User: The target is a VRR-NUC domain-containing protein from Aquaspirillaceae, possibly just one domain of it: MSTVIREGKLALHFAEGWQAVKWDEQAWYRDGNALGSRIKGMDVVALGPDGQHWWIELKDCLGYETENLPRLTAADPVQVQTANTWLKDNQLDQLVCAKRKKLFIGDELLEKLVGTVAGLAAAARQASQDARAQEVAAFATAPTPGCPWSIALLLGGESREFKRMAGRLKSKLDQRLHAFGVFCYVVNETVAAPQQPWTVERMAS

The starting binder is a nanobody: QVQLQESGGGLVQPGGSLRLSCAASGTIVSVYQMGWYRQAPGKERELVASILPRGSTYYAESVEGRFTISRDNVKNTLYLQMNSLKPEDTAMYYCRDFLHQSWGQGTQVTVSS

Structure prediction before any mutation:
């Protein structure tokens, strides 16, 4: 049997034998453990029968390409820089800093990866005592040596500029994630990672 | 601590069958991915079969159709049923909890005419 994960108008179809869940919808993550209220999590975690892992963050950008441009750039907007200069000039910068309202997507992905690792480690520790933890504990093996571990940023939406943009983002993701020993990919509906064990379908409305 | 105790190996003729067992403690065979590895002399260990918590299985191409991985959740024991054995299956067989990196002593399987 094959697993299908739905997020908005996108459906992810996993190869036969794969297990996948929407991590941020799991009871272990959401219910009463202070994880979902304080700790970010990846959208999807998946584990293949051969022991490889894919963690996937989905951002459906179709129809919102202009609104998403600021999140695709690591540098702060000029307005944020100006606000921080004013704070420094007024000797307030030890107490306050101005921050962009939405993080650069690479920094957000790092936060979600770290939070997912922590949430899964907690599940593995509690799996003998908590049925919610048992449902997700197997995914905790992703950072274990010998387990191939791939991270995909799925940016829904086709663009002639996609491959160039994806290459720039991949470089920024590699810089942020290299300590984890992961393979990073930036993909969409038509550009997949090599040997990707799942496919993307855009659902009709 | 995780302890994995393999048993059931032995000498068998080509075409014969063996059933390997792995008694586990300190881990739960139904919660984590579990697997069998083998190592022939002079070669690296290779994954032979694995089973996911929800029951999906993987087999190396060289053993698919001949070997079956299973588990008994009550006894907390992993099994490998090996049928239609070939001389190429001769190796030390190890079970492994994918979360933990320790190895047991293994159990020797020898297939010779």

Where do they meet?

Expert: Nanobody CDR2 lies against target Gly17, Gln19 and the Leu47 to Asp50 stretch, and reaches helical Glu135 and Ala138. CDR1 and CDR3 touch the target's helical surface around Ala124 and Thr141. Numbering is sequential along each chain, not an antibody scheme. Every structure and binding effect here is computed, not measured.

User: The first trial combines p.Gln33Met, p.Leu52Phe and p.Leu99Ser in the nanobody. What happens?

Expert: Predicted affinity is lower, so the start remains the incumbent, the best design so far. Met33 trades a hydrogen bond to the target's Pro49 backbone for packing on Leu47, Pro49 and Gly51. Phe52 loses target Gly48, while Ser99 leaves Ala140 and bonds to Thr144. Nanobody Tyr32 also loses its bond to target Ala124. No single swap can be blamed.

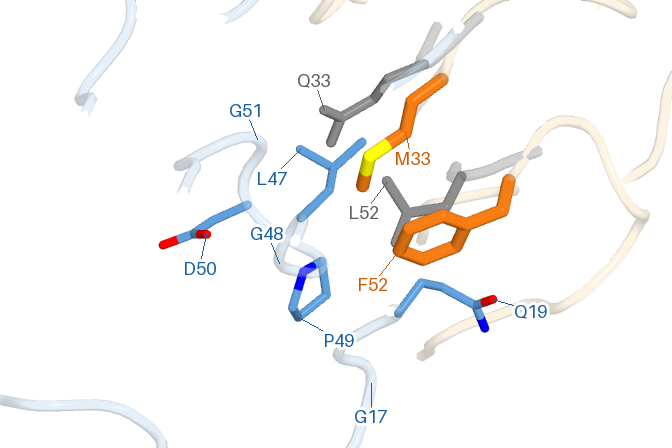
Swaps p.Leu52Phe and p.Gln33Met near target Gln19, Leu47 and Pro49, with old side chains gray, new ones orange and target residues blue. Only one of the repeated predictions is pictured each time, with dashes for its possible hydrogen bonds; the text counts only contacts that most of the models share.

User: What about p.Leu52Phe and p.Leu99Ser with p.Ser56Ala?

Expert: This is predicted to bind more tightly and becomes the incumbent. In a shifted pose, Phe52 covers target Gln19, Leu47, Gly48 and Pro49, and Ser99 bonds through its backbone to Thr144. Ala56 gives up serine's bond to target Gly17, but the retained Gln33 adds one to Gly48 and packs on Leu47. The three swaps share the credit.

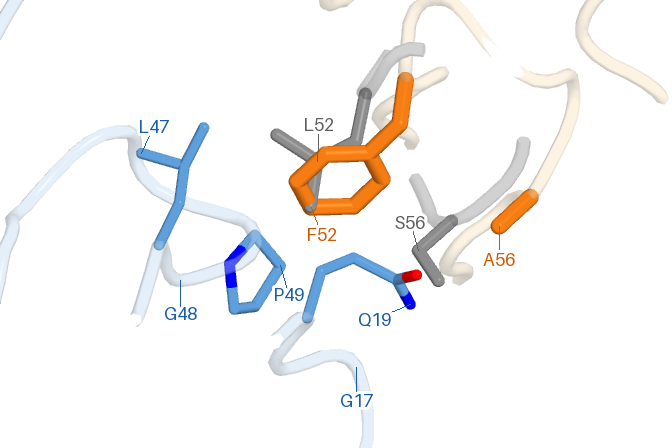
Swaps p.Leu52Phe and p.Ser56Ala beside target Gly17, Gln19 and Pro49.

User: And p.Pro53Ala, p.Phe98Tyr and p.Gln101Leu?

Expert: The calculation disfavors them, and the incumbent stays. In CDR3, Tyr98 adds a hydrogen bond to the target's Pro49 backbone, and Leu101 spreads from Gly146 onto Thr144 and Pro145. But Ala53 only grazes target Ala138, where proline sits snugly. Losing that fit and proline's rigidity may outweigh the gains.

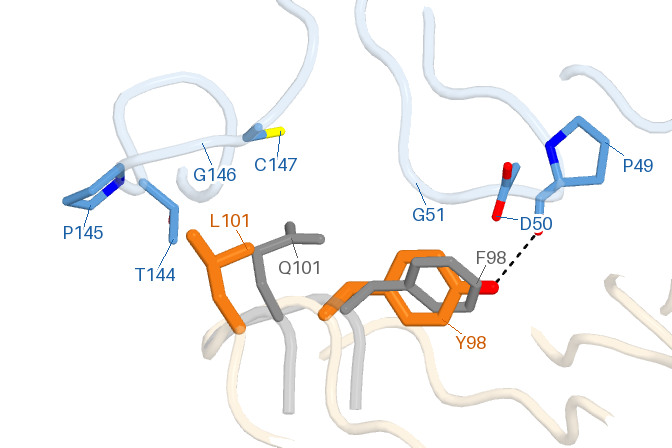
Swaps p.Phe98Tyr and p.Gln101Leu with target Pro49 to Gly51 and Thr144 to Cys147.

User: What does p.Gln33Met do alone?

Expert: The modelled interaction gets weaker, so Gln33 stays. At this CDR1 position, methionine rests on target Leu47 and Pro49 but cannot reproduce glutamine's hydrogen bonds to the Gly48 and Pro49 backbone. In this design, the packing apparently does not repay that loss.

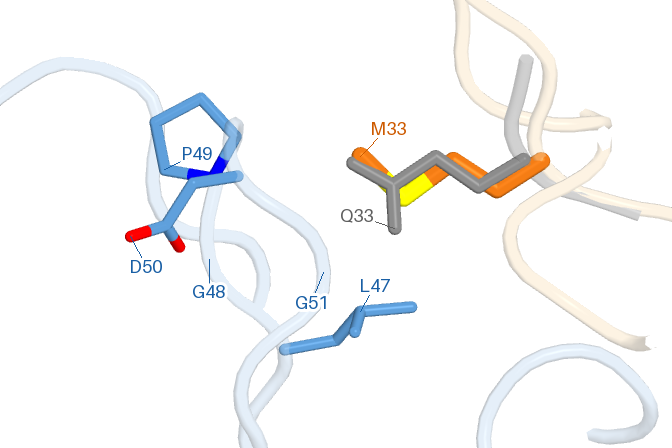
Swap p.Gln33Met against target Leu47 to Gly51.

User: How do p.Arg54Glu and p.Gln101Asp fare?

Expert: The pair is much less likely to bind, by the model, and is dropped. No reliable pose emerges. The incumbent's Arg54 forms a salt bridge with target Glu135, so glutamate would plausibly bring repulsion, though Asp101, replacing a contact with target Gly146, may contribute.

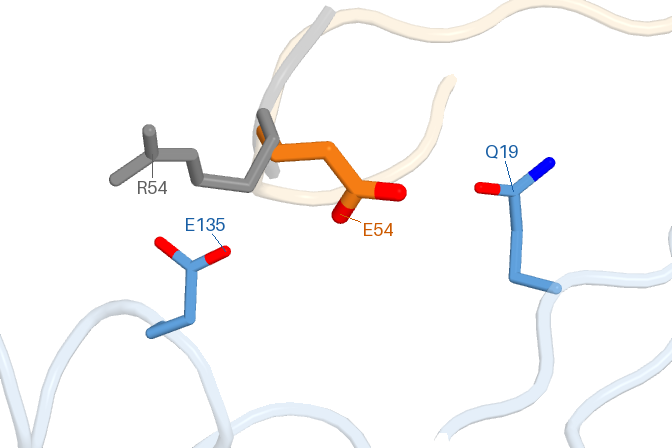
Swap p.Arg54Glu near target Gln19 and Glu135, laid onto the earlier design's pose.

User: Next come p.Phe52Trp and p.Gln101Glu.

Expert: Predicted affinity is essentially unchanged, and the incumbent holds. Trp52 covers the same target residues as phenylalanine, suggesting room for a larger ring but little reward. Glu101 touches target Pro145 and bonds to the Gly146 backbone.

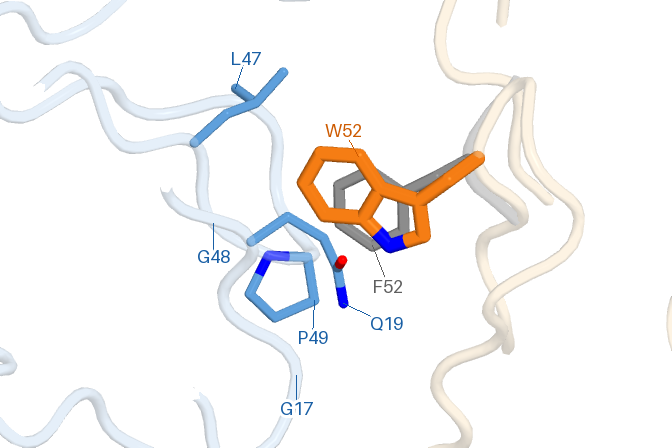
Swap p.Phe52Trp over target Gln19 and Leu47 to Pro49.

User: What about p.Tyr32Phe?

Expert: The calculation favors it, making it the new incumbent. Tyr32 rests on target Thr141, its bond to Ala124 gone since the pose shifted. Phe32 packs against both. Removing a hydroxyl with no target partner probably lets the ring settle between these small helical side chains.

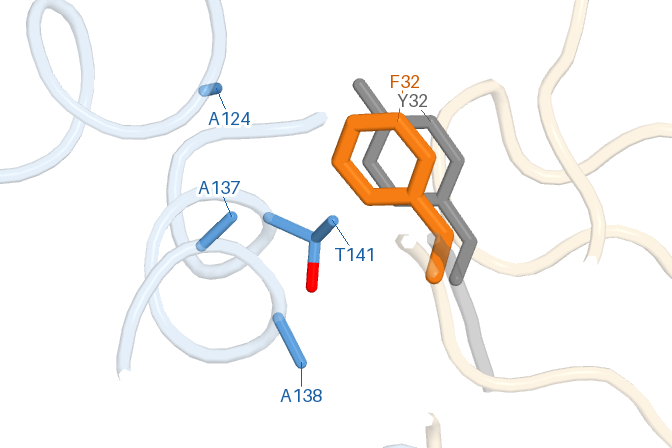
Swap p.Tyr32Phe among target Ala124, Ala137, Ala138 and Thr141.

User: And p.Arg96Tyr?

Expert: Predicted affinity is far lower, so Arg96 stays. This CDR3 arginine only brushes target Asp50, while tyrosine finds no lasting contact, and nanobody Phe32 loses both its partners. Arginine may support the neighboring loops or complement the acidic Asp50; its direct contact alone hardly explains the drop.

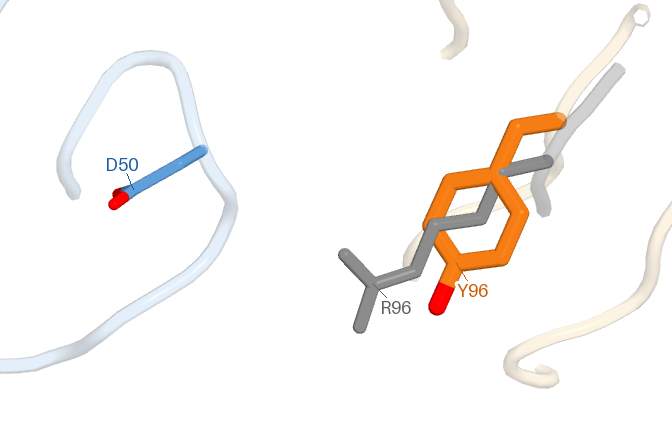
Swap p.Arg96Tyr near target Asp50.

User: What follows from p.Pro53Ser, p.Arg54Lys and p.Tyr58Arg?

Expert: The modelled interaction gets much weaker, with no dependable pose, and the swaps are discarded. They disturb three CDR2 contacts: proline on target Ala138, arginine with Glu135, and tyrosine on Gly17 and Pro49. Keeping a positive charge at position 54 is not enough in this combination.

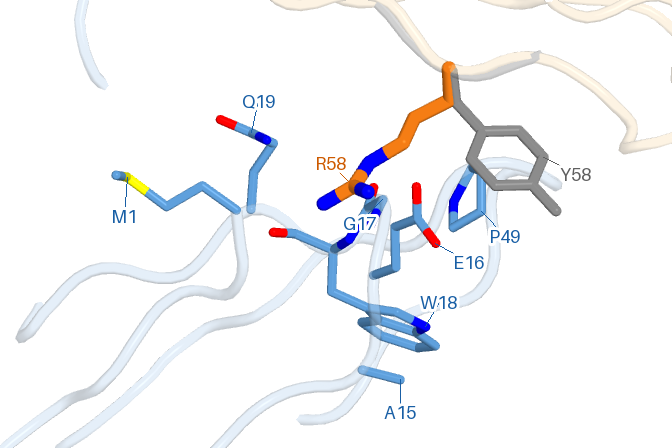
Swap p.Tyr58Arg near target Glu16, Gly17 and Pro49, laid onto the earlier design's pose.

User: How about p.Phe52Met, p.Ala56Trp and p.Gln101Tyr?

Expert: This variant is predicted to bind far more weakly and is set aside. Met52 keeps target Gln19 and Leu47 but loses Gly48 and Pro49. Trp56 reaches target Met1, and Tyr101 settles on Gly146. These peripheral contacts seem a poor exchange for central coverage.

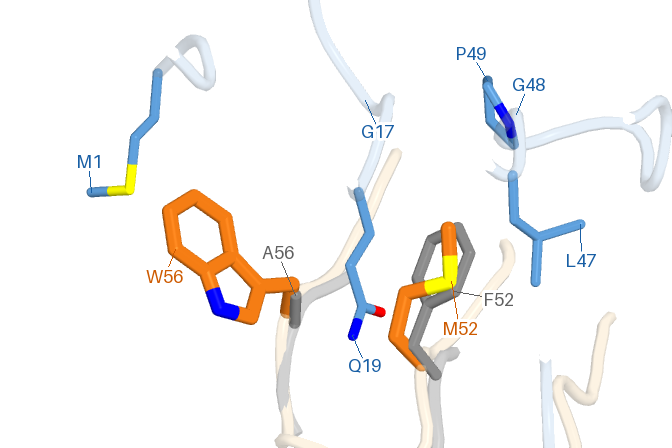
Swaps p.Phe52Met and p.Ala56Trp with target Met1, Gln19, Leu47 and Pro49.

User: What does p.Ser50Arg do?

Expert: It is strongly disfavored by the calculation, which finds no convincing pose, so Ser50 remains. This CDR2 serine nestles against target Pro49 and hydrogen-bonds to its backbone. Arginine is probably too long for so close a fit.

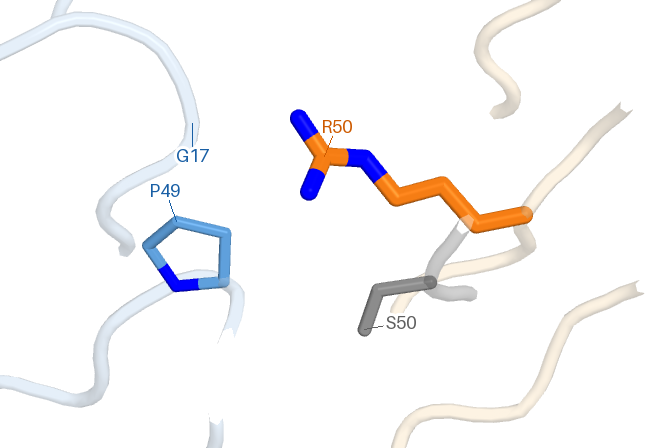
Swap p.Ser50Arg beside target Gly17 and Pro49.

User: And p.Phe52Asn, p.Ser99Asn and p.Gln101Glu?

Expert: By the model, binding is far less likely, and the incumbent stands. No pose is trustworthy. Nanobody Ser99 and Gln101 only skim the target, and Glu101 is tolerated alongside Trp52. Suspicion therefore falls on small, polar Asn52, replacing a ring over target Leu47 and Pro49.

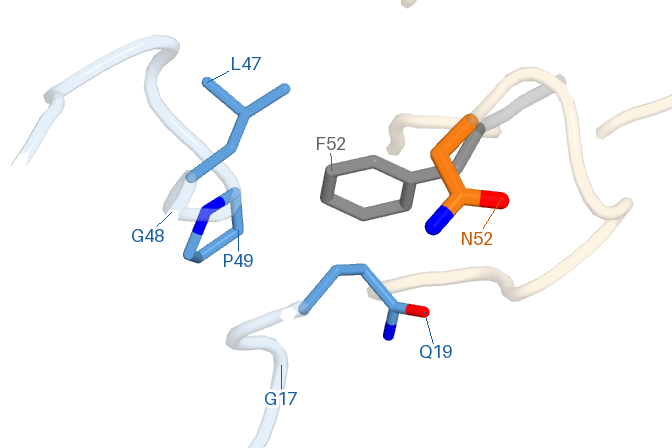
Swap p.Phe52Asn near target Gln19, Leu47 and Pro49, laid onto the earlier design's pose.

User: What about p.Phe52Arg, p.Arg54Leu and p.Ser99Thr?

Expert: Predicted affinity falls steeply, the pose is unresolved, and none is kept. Arg52 would put charge on the target's largely nonpolar Leu47 to Pro49 patch, while Leu54 cannot form a salt bridge with Glu135. Either seems costlier than Thr99, at a lightly engaged position.

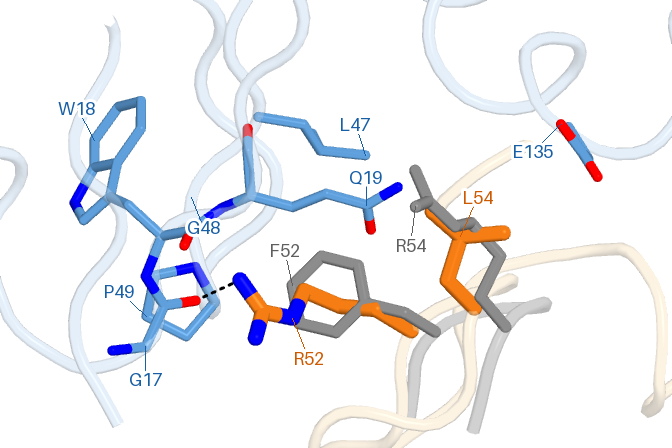
Swaps p.Phe52Arg and p.Arg54Leu with target Gln19, Leu47, Pro49 and Glu135.

User: How do p.Phe32Leu and p.Tyr58His compare?

Expert: They are predicted to bind more weakly, leaving the incumbent in place. His58 preserves tyrosine's contacts with target Gly17 and Pro49. Leu32, however, loses its hold on target Ala124 and Thr141, and nanobody Val31 leaves target Ala127. The shorter leucine is the likelier cause.

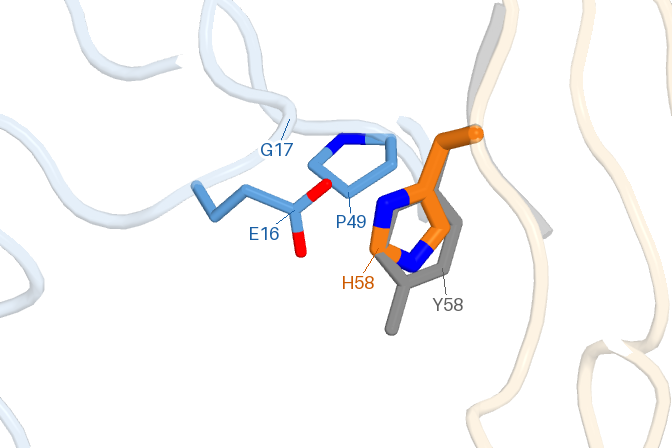
Swap p.Tyr58His against target Glu16, Gly17 and Pro49.

User: And p.His100Gly?

Expert: The modelled interaction is about the same, so His100 is retained. Both residues just brush target Thr144, suggesting that histidine's side chain contributes little there.

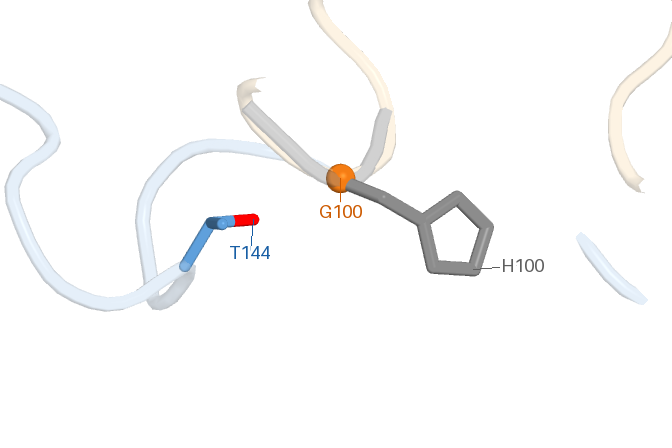
Swap p.His100Gly near target Thr144.

User: What happens with p.Gln33Met plus p.His100Arg?

Expert: Predicted affinity is higher, and this becomes the incumbent. Met33 again exchanges hydrogen bonds for packing on target Leu47 and Pro49, while Arg100 has no persistent target contact. Nanobody Arg96 now bonds to the target's Asp50 backbone and Gln101 meets Cys147, although Phe52 loses Gly48. Since Met33 alone is disfavored in the Tyr32 design, the gain may depend on Phe32, an indirect effect of Arg100, or both.

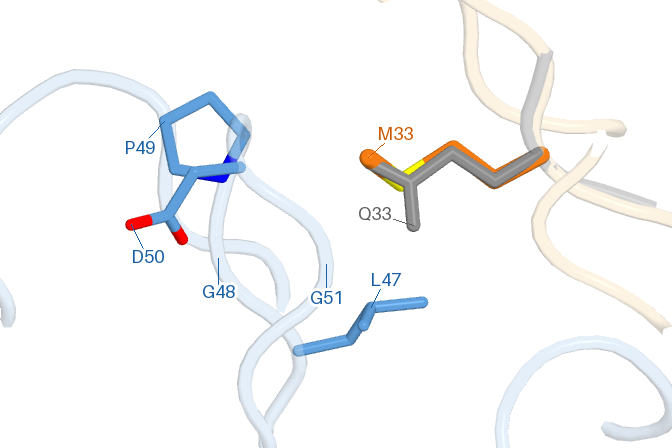
Swap p.Gln33Met alongside target Leu47 to Gly51.

User: What about p.Phe52Leu, p.Tyr58Asp and p.Ser99Gly?

Expert: The calculation heavily disfavors them and yields no secure pose, so the incumbent continues. Asp58 would replace a ring lying on target Glu16, Gly17 and Pro49 with a negative charge near that glutamate. Leu52 is compatible with the starting pose, making Asp58 more suspect, though Gly99 could loosen CDR3.

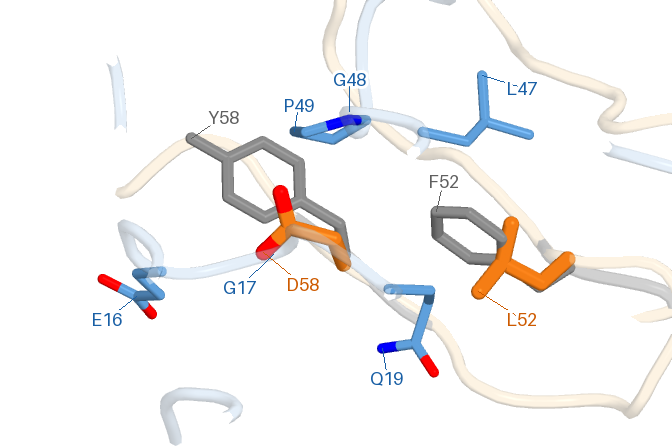
Swaps p.Phe52Leu and p.Tyr58Asp near target Glu16, Gln19 and Pro49, laid onto the earlier design's pose.

User: And p.Pro53Ser, p.Arg96Gly and p.Phe98Trp?

Expert: The design is much less likely to bind, by the model, and is not adopted. Its pose is uncertain. The swaps remove proline from target Ala138 and arginine's bond to Asp50, and enlarge the ring against Asp50 and Gly51. Any of these could be responsible.

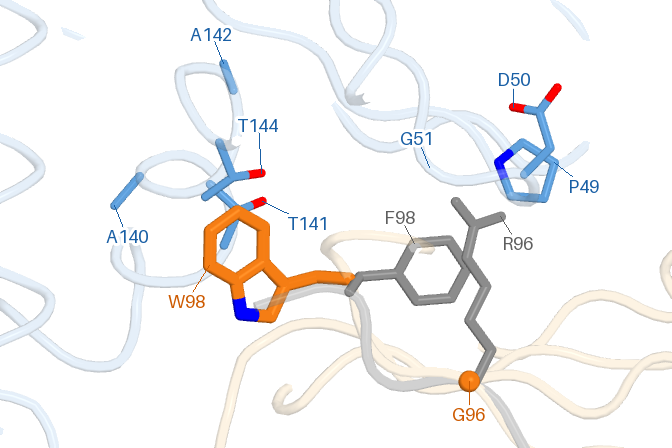
Swaps p.Phe98Trp and p.Arg96Gly near target Asp50 and Gly51, laid onto the earlier design's pose.

User: Which design is best overall?

Expert: The incumbent carrying p.Tyr32Phe, p.Gln33Met, p.Leu52Phe, p.Ser56Ala, p.Leu99Ser and p.His100Arg, with a confidently modelled interface and far higher predicted affinity than the start: QVQLQESGGGLVQPGGSLRLSCAASGTIVSVFMMGWYRQAPGKERELVASIFPRGATYYAESVEGRFTISRDNVKNTLYLQMNSLKPEDTAMYYCRDFSRQSWGQGTQVTVSS

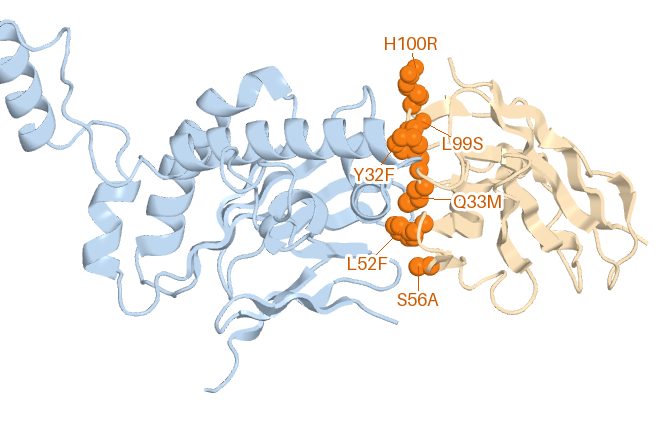
The whole final complex, with the target pale blue, the binder pale orange and side chains differing from the start as orange spheres.

User: What does this target want from a binder?

Expert: The predictions favor close coverage of the target's Leu47 to Gly51 stretch: small Ser50 bonding to Pro49, an aromatic at nanobody position 52, and the rings of Tyr58 and Phe98. Position 33 takes glutamine or methionine, depending on context. On the helical side, they favor Phe32 between target Ala124 and Thr141, Pro53 against Ala138, and Arg54 paired with Glu135. Arg96 near target Asp50 is worth keeping, while positions 100 and 101 look more permissive.

They disfavor arginine at 50 and tyrosine at 96. Less certainly, since these swaps come in groups, they argue against polar or charged residues at 52, acids at 54 or 58, leucine at 32, and replacing Pro53.